The target was bacterial translation initiation factor IF-1.

Target sequence: MSRDDLIQLDGTVVEVLTDGNFKVETDTGQALLARLAGKLRKFRIRVILGDRVTVGVSPYDPSHGLILHRHREDNRGPAGPPPRRGNRR

Starting minibinder sequence: SNMSLEEIERAVEEIKRLVRSGEVSPRRMIRLLKRLIREAKRYLREHGGEMSKREREKLIKDLRSLVFLYGLFQELYRREMRRRREGEEEEEEQ

Folding the sequences together gives this model.
């Protein structure tokens, strides 16, 4: 399957374009024009500005990609102060 | 064998054409990219101060694209080799 050759890169949606296109900046700093993979479109997964995504990129078409996954915010580890103990919640 | 700016720019366009056509194997593409990246870096070192801002920015942008592409083909090649090795190990272990 040709999709087995896609290189998966993590990135951030930096622009939402028309007609279901997105501009994604990979963690290495490269900008790609990406579209949702068919599965995400079928399930009406919404991708918005600032979302973390995984894009599949063919080396043979490296300026374009497929958004394969939308990451949830929960995967962002805590960066704030240490947890405080609370009895109410 | 030092490439001029025009030769580098022409080679960048040829790389893009070869990528789109898919005629060149990942291994061969890696070698072509490695050479062109080296030539572009050399040109920037030797002539960067004399280039117009427009020329320099374009070459830097092209160089970033080549490095990105080089990384993609390296990763593709590594995955192919890993998959072949994993397949061989599964057959041997049974």
């Amino acid at each position: 399957m040709s999709r087995d050759d896609l290189i998966q890169l993590d990135g951030t949606v930096v622009e939402v374009l028309t007609d279901g296109n997105f501009k994604v900046e990979t963690d290495t700093g490269q900008a790609l024009l990406a579209r949702l993979a068919g599965k995400l479109r079928k399930f009406r997964i919404r991708v918005i500005l600032g979302d973390r995504v995984t894009v599949g990129v063919s080396p043979y078409d490296p300026s374009h990609g497929l958004i394969l996954h939308r990451h949830r915010e929960d995967n962002r580890g805590p960066a704030g102060p240490p947890p405080r103990r609370g009895n109410r919640r | 064998s030092n490439m001029s700016l025009e030769e580098i720019e022409r080679a960048v366009e040829e790389i893009k054409r070869l990528v789109r056509s898919g005629e060149v194997s990942p291994r061969r593409m890696i070698r072509l990219l490695k050479r062109l990246i080296r030539e572009a870096k050399r040109y920037l070192r030797e002539h960067g101060g004399e280039m117009s801002k427009r020329e320099r920015e374009k070459l830097i942008k092209d160089l970033r694209s080549l490095v990105f592409l080089y990384g993609l083909f390296q990763e593709l090649y590594r995955r192919e080799m890993r998959r072949r090795r994993e397949g061989e190990e599964e057959e041997e272990e049974q």

All structures and changes in binding described here were computational predictions, and none was confirmed by measurement.

## Mutant 1: F68Y

F68Y was predicted to strengthen binding. In the binder's third helix, F68 had rested against target residues L9, Q30 and L32. Tyrosine kept those contacts and reached target P62 as well, forming a hydrogen bond to its backbone. The added hydroxyl may have helped in this design by supplying a polar contact without sacrificing the aromatic ring. This mutant became the current lead.

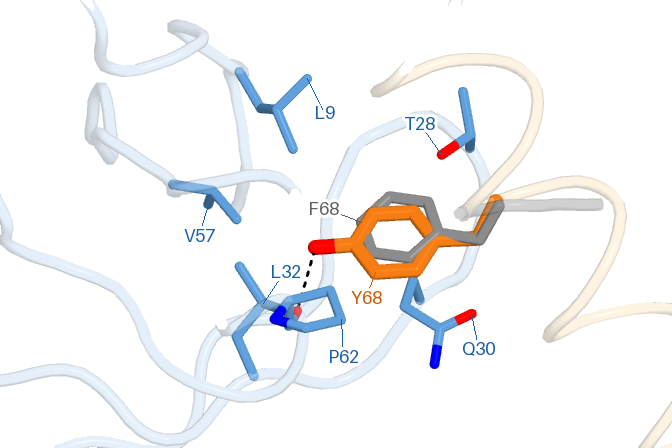
F68Y, with the old side chain in gray, the new one in orange and target residues, including L9, Q30, L32 and P62, in blue. Throughout, dashed lines are the polar contacts of just the one model drawn; the text goes by what most predictions agree on, which may be fewer bonds.

## Mutant 2: R54E

R54E left predicted binding essentially unchanged and was not kept. Neither arginine nor glutamate at this position in the third helix made a lasting contact with the target, which probably explained why reversing the charge mattered so little.

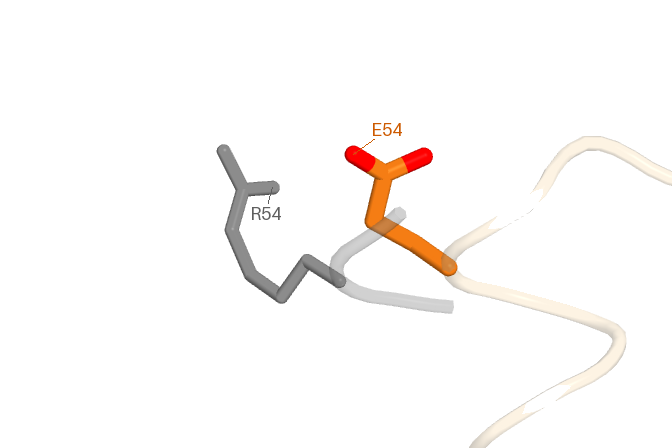
R54E, with no target residue near enough to be shown.

## Mutant 3: Y68M

With Y68M, the binder ranked far worse than the current lead. Y68 had covered target L9, Q30, L32 and P62 and hydrogen-bonded to the P62 backbone, whereas the methionine mutant could not be placed reliably on the target. Methionine is hydrophobic but flexible, and it probably could not replace the broad, rigid face of a ring. Tyrosine stayed.

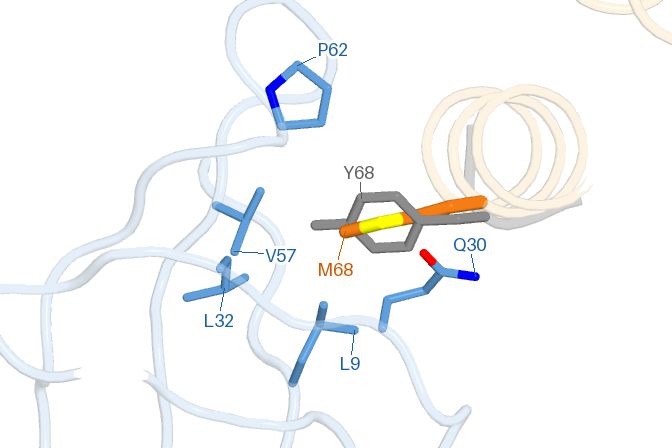
Y68M beside target L9, Q30, L32, V57 and P62.

## Mutant 4: L72P

L72P was expected to reduce affinity sharply and was discarded. One helical turn beyond Y68, the binder's L72 had sat in a hydrophobic patch formed by target I7, V57, P59 and P62. The proline mutant gave no trustworthy binding pose. Proline lacks both leucine's reach and the backbone NH needed for helical hydrogen bonding, so it may have damaged the packing and the helix together.

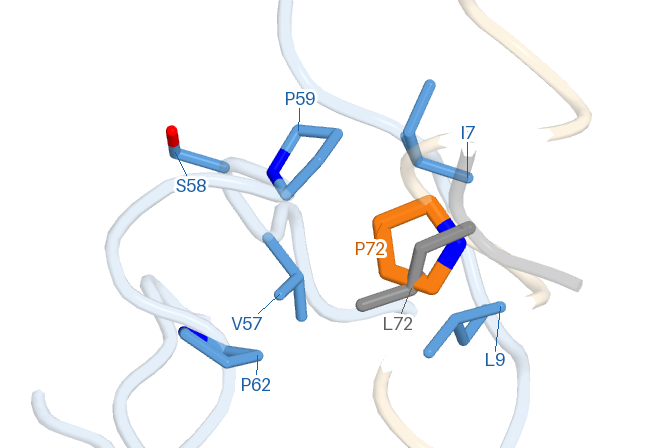
L72P laid onto the earlier design's pose, near target I7, L9, V57, P59 and P62.

## Mutant 5: L72I

The L72I mutant was predicted to bind much more weakly. Leucine had fitted among target I7, V57, P59 and P62, but its isomer left the binder without a well-defined position on the target. The two side chains are similarly hydrophobic, so shape was the likely problem: isoleucine branches next to the backbone, which shifts its bulk and suits a helix less well. Leucine was retained.

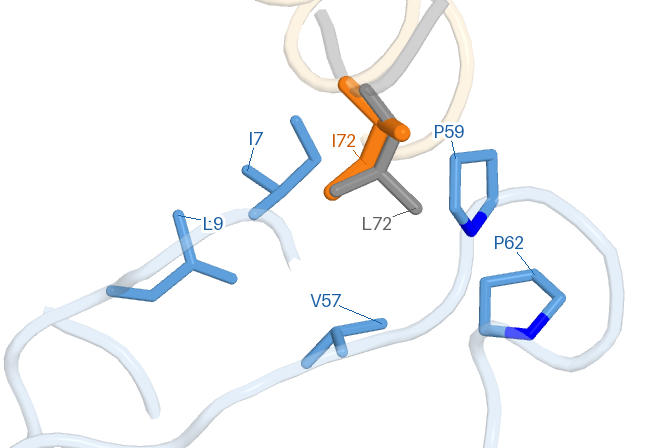
L72I among target I7, L9, V57, P59 and P62.

## Mutant 6: S65A

S65A ranked about level with the current lead and was not adopted. Serine, one turn before Y68 in the third helix, had no persistent target contact, and alanine only grazed target Q30. The position appeared too peripheral for the loss of a hydroxyl to matter.

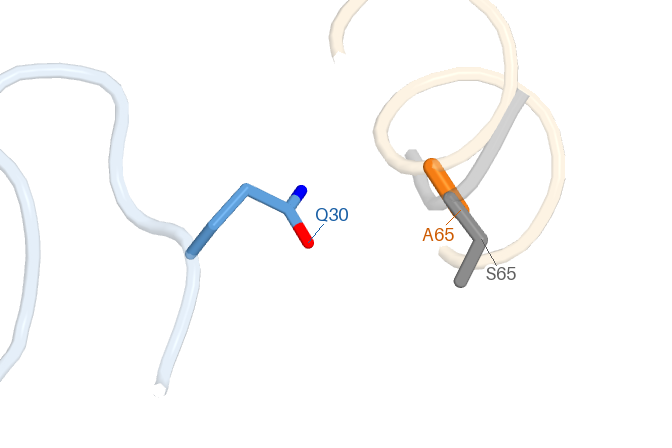
S65A near target Q30.

## Mutant 7: L69Y

L69Y made the binder less likely to bind, by the model. Leucine in the third helix had leaned on target P62, and tyrosine did the same without finding a new partner. The contacts therefore did not explain the decline, although the larger, more polar ring may have been harder to accommodate. The current lead kept L69.

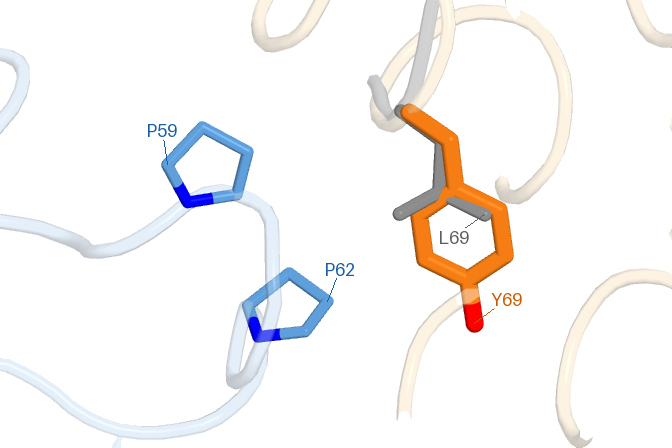
L69Y alongside target P59 and P62.

## Mutant 8: L72F

L72F was predicted to weaken binding severely and was rejected. Leucine's contacts with target I7, V57, P59 and P62 gave way to a complex that could not be modelled with confidence. The ring may have been too bulky for the space. Together with the proline and isoleucine results, this suggested that the patch required leucine's particular size and shape.

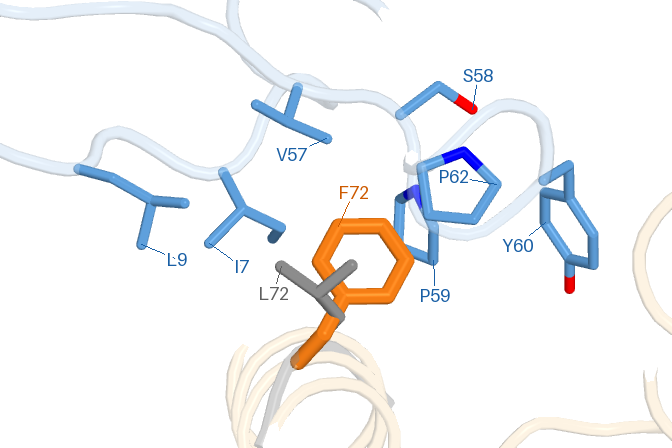
L72F superimposed on the earlier design's pose, near target I7, L9, V57, P59 and P62.

## Mutant 9: L76F

L76F had no appreciable effect on expected affinity. Farther along the third helix, L76 had contacted target P59 and Y60. Phenylalanine preserved these contacts and also touched target D5. This site seemed to have room for a larger hydrophobic side chain but offered no reward for it, and the current lead stood.

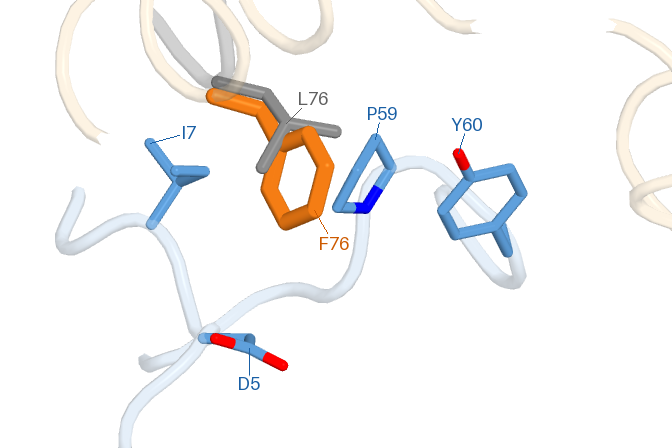
L76F with target D5, I7, P59 and Y60.

## Mutant 10: Y68H

Y68H ranked worse than the current lead and was dropped. Like tyrosine, histidine lay against target Q30, L32 and P62 and hydrogen-bonded to the P62 backbone, but it lost the contact with target L9. Its smaller, more polar ring probably covered this largely hydrophobic surface less well, and keeping the hydrogen bond was not enough to compensate.

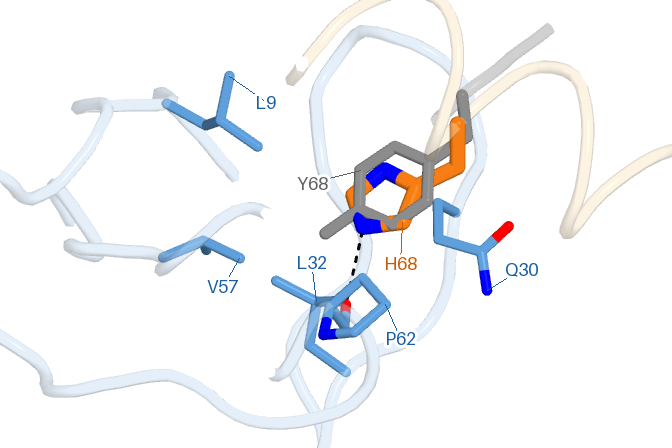
Y68H next to target L9, Q30, L32 and P62.

## Mutant 11: E80R

E80R was expected to enhance affinity. Glutamate, late in the third helix, had no stable target contact in the current lead, and in the starting design it had lain close to the similarly charged target D5. Arginine formed a salt bridge with that aspartate. Elsewhere, binder L76 gained a contact with D5, and the backbone of binder V24 gained a hydrogen bond to target Y60.

Replacing a possible repulsion with an attraction was the likeliest source of the improvement. The mutant, carrying F68Y and E80R, became the current lead.

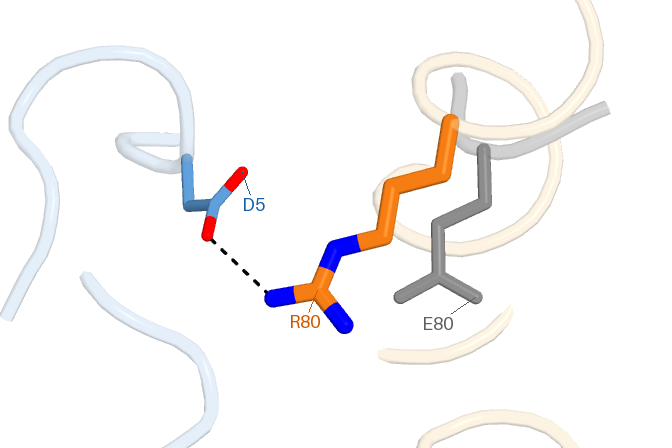
E80R beside target D5.

## Mutant 12: L76E

The L76E mutant was far less likely to bind, by the model, and was set aside. Leucine had touched target D5 and P59, while glutamate retained only P59. Binder L72 picked up a contact with target V57, but the salt bridge from binder R80 to D5 disappeared. A negative charge here probably repelled D5 and may have competed for R80, at a site where the nonpolar leucine and phenylalanine had both been accommodated.

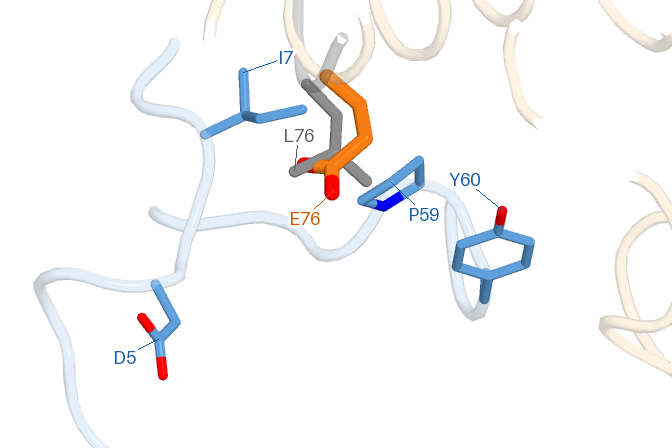
L76E near target D5, I7, P59 and Y60.

## Mutant 13: S65R

Predicted binding was much the same with S65R, so serine remained. In the current lead, S65 just brushed target Q30, and the longer arginine found no consistent partner. As with alanine, the result suggested that this position at the rim of the interface contributed little.

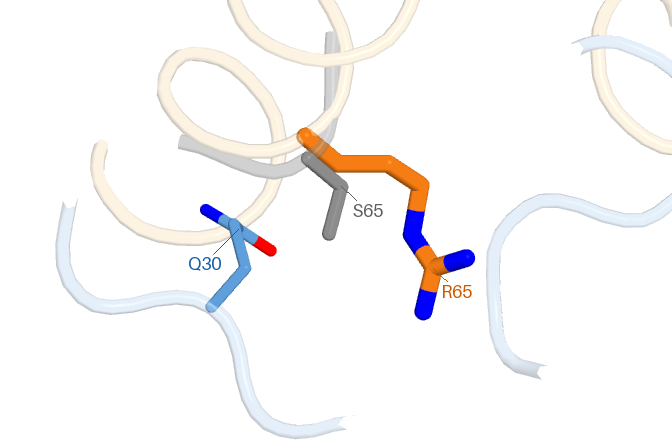
S65R in the vicinity of target Q30.

## Mutant 14: F73W

F73W ranked no better or worse than the current lead and was not carried forward. Both rings, projecting from the third helix, lay against target P59 and Y60, and tryptophan added a hydrogen bond to the P59 backbone. Binder L72 also gained a contact with target V57, and binder R80 a hydrogen bond to Y60. However, the bond between the binder's V24 backbone and Y60 was lost, so gains and losses may have cancelled.

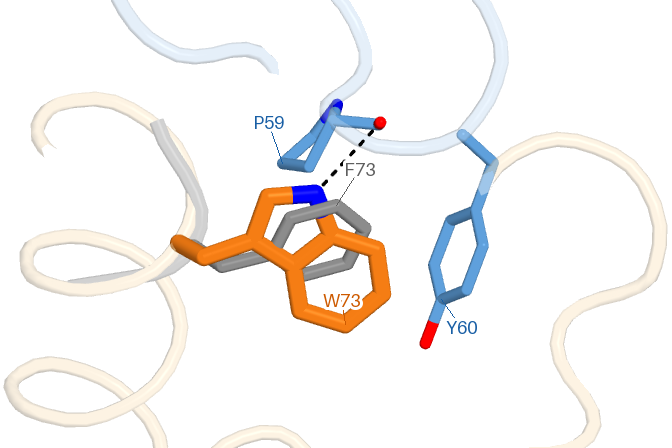
F73W against target P59 and Y60.

## Mutant 15: Y68F

The reversion Y68F was predicted to bind about as tightly as the current lead. Tyrosine had contacted target Q30 and P62 and hydrogen-bonded to the P62 backbone. Phenylalanine lay against target L9, Q30 and L32 instead, and binder L72 also lost touch with P62.

Tyrosine's earlier advantage thus did not reappear in a binder carrying R80, for reasons the contacts left unclear. The six-membered ring seemed to matter more consistently than its hydroxyl. The current lead kept Y68.

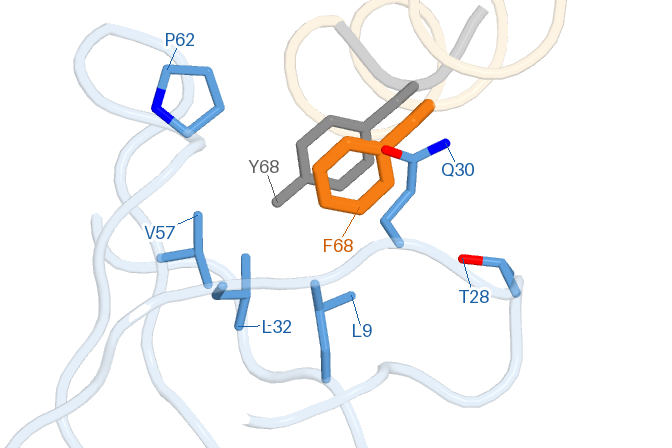
Y68F with target L9, Q30, L32 and P62.

## Mutant 16: Y68L

A large loss of affinity was expected for Y68L, which was not retained. Leucine touched target T28 and Q30, giving up tyrosine's packing and hydrogen bond at target P62. Binder V19 and L72 lost their contacts with P62 too. As with methionine, a nonaromatic side chain appeared unable to fill the site, and the shortfall seemed to loosen other parts of the interface.

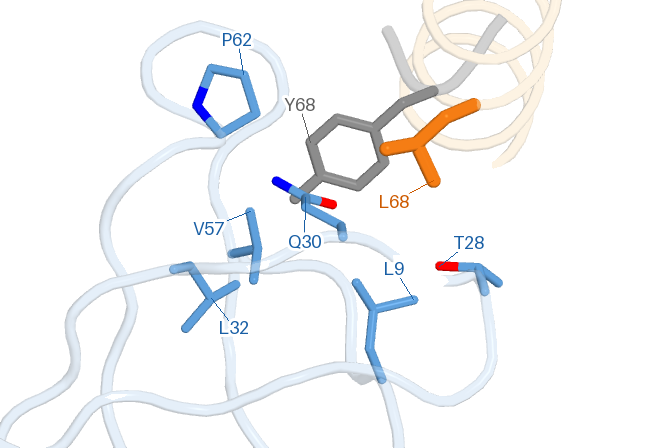
Y68L near target L9, T28, Q30, L32 and P62.

## Mutant 17: V19W

V19W was predicted to weaken binding greatly. In the binder's first helix, valine had nestled against target Y60 and P62. Tryptophan kept those contacts and added hydrogen bonds to the backbone of target P59 and Y60, so the contacts alone did not account for the result. Its bulk may have crowded the target loop or strained the binder's own packing. Valine was kept.

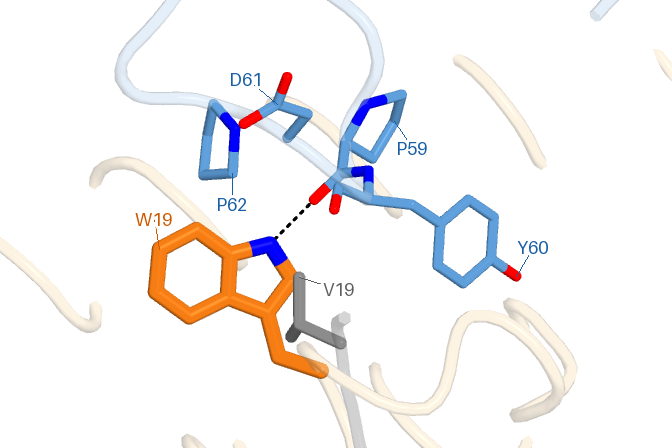
V19W beside target P59, Y60, D61 and P62.

## Mutant 18: V24A

The V24A mutant was predicted to bind more tightly and became the current lead. Position 24 lay in the loop after the binder's first helix, and its backbone hydrogen-bonded to target Y60 with either side chain. The unchanged contact offered no explanation for the gain, though the smaller alanine may have let the loop settle more comfortably.

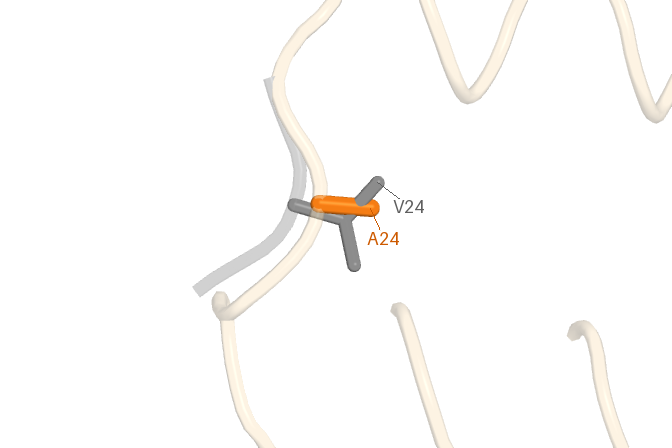
V24A, with no target residue close enough to appear.

## The final design

The best design overall combined V24A, F68Y and E80R. It ranked far better than the starting design, and its interface was predicted with confidence.

Final sequence: SNMSLEEIERAVEEIKRLVRSGEASPRRMIRLLKRLIREAKRYLREHGGEMSKREREKLIKDLRSLVYLYGLFQELYRRRMRRRREGEEEEEEQ

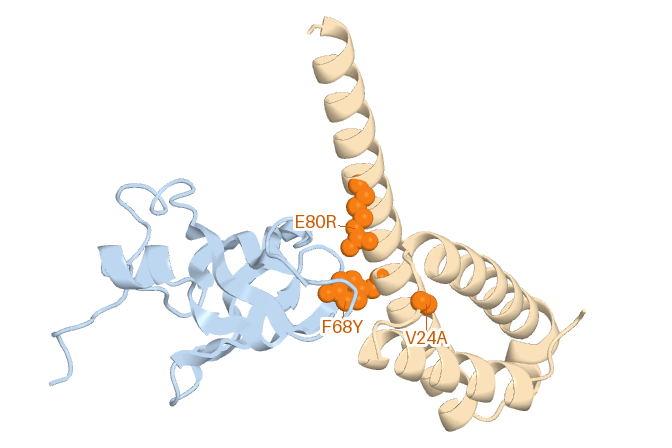
The whole final complex, with the target in pale blue, the binder in pale orange and the side chains that differ from the start as orange spheres.

## What the predictions favored

The predictions favored a binder whose third helix laid well-fitted hydrophobic side chains across target strand residues I7, L9 and Q30 and the target loop from P59 to P62. Binder position 72 was especially strict, with leucine far preferable to proline, isoleucine or phenylalanine. Position 68 called for a six-membered aromatic ring, with tyrosine matching or beating phenylalanine. Histidine fared worse there, and methionine and leucine much worse.

Around that core, the target loop was met by binder V19, L69, F73 and L76. The model preferred the compact valine to tryptophan at 19, and leucine to tyrosine at 69. It accepted phenylalanine or tryptophan at 73, and leucine or phenylalanine at 76. At 24, where the backbone bonded to target Y60, alanine was favored over valine. The mutations tried at 54 and 65 made little difference.

Near the target's acidic N-terminal segment, the predictions favored positive charge. Binder R80 and R83 formed salt bridges with target D5, while binder R79 hydrogen-bonded to the backbone of target D4 and L6, and R83 to that of D4. Of these arginines, only R80 was examined by mutation. The model argued against acidic side chains near D5, at binder positions 76 and 80, and against pursuing extra hydrogen bonds at the expense of fit.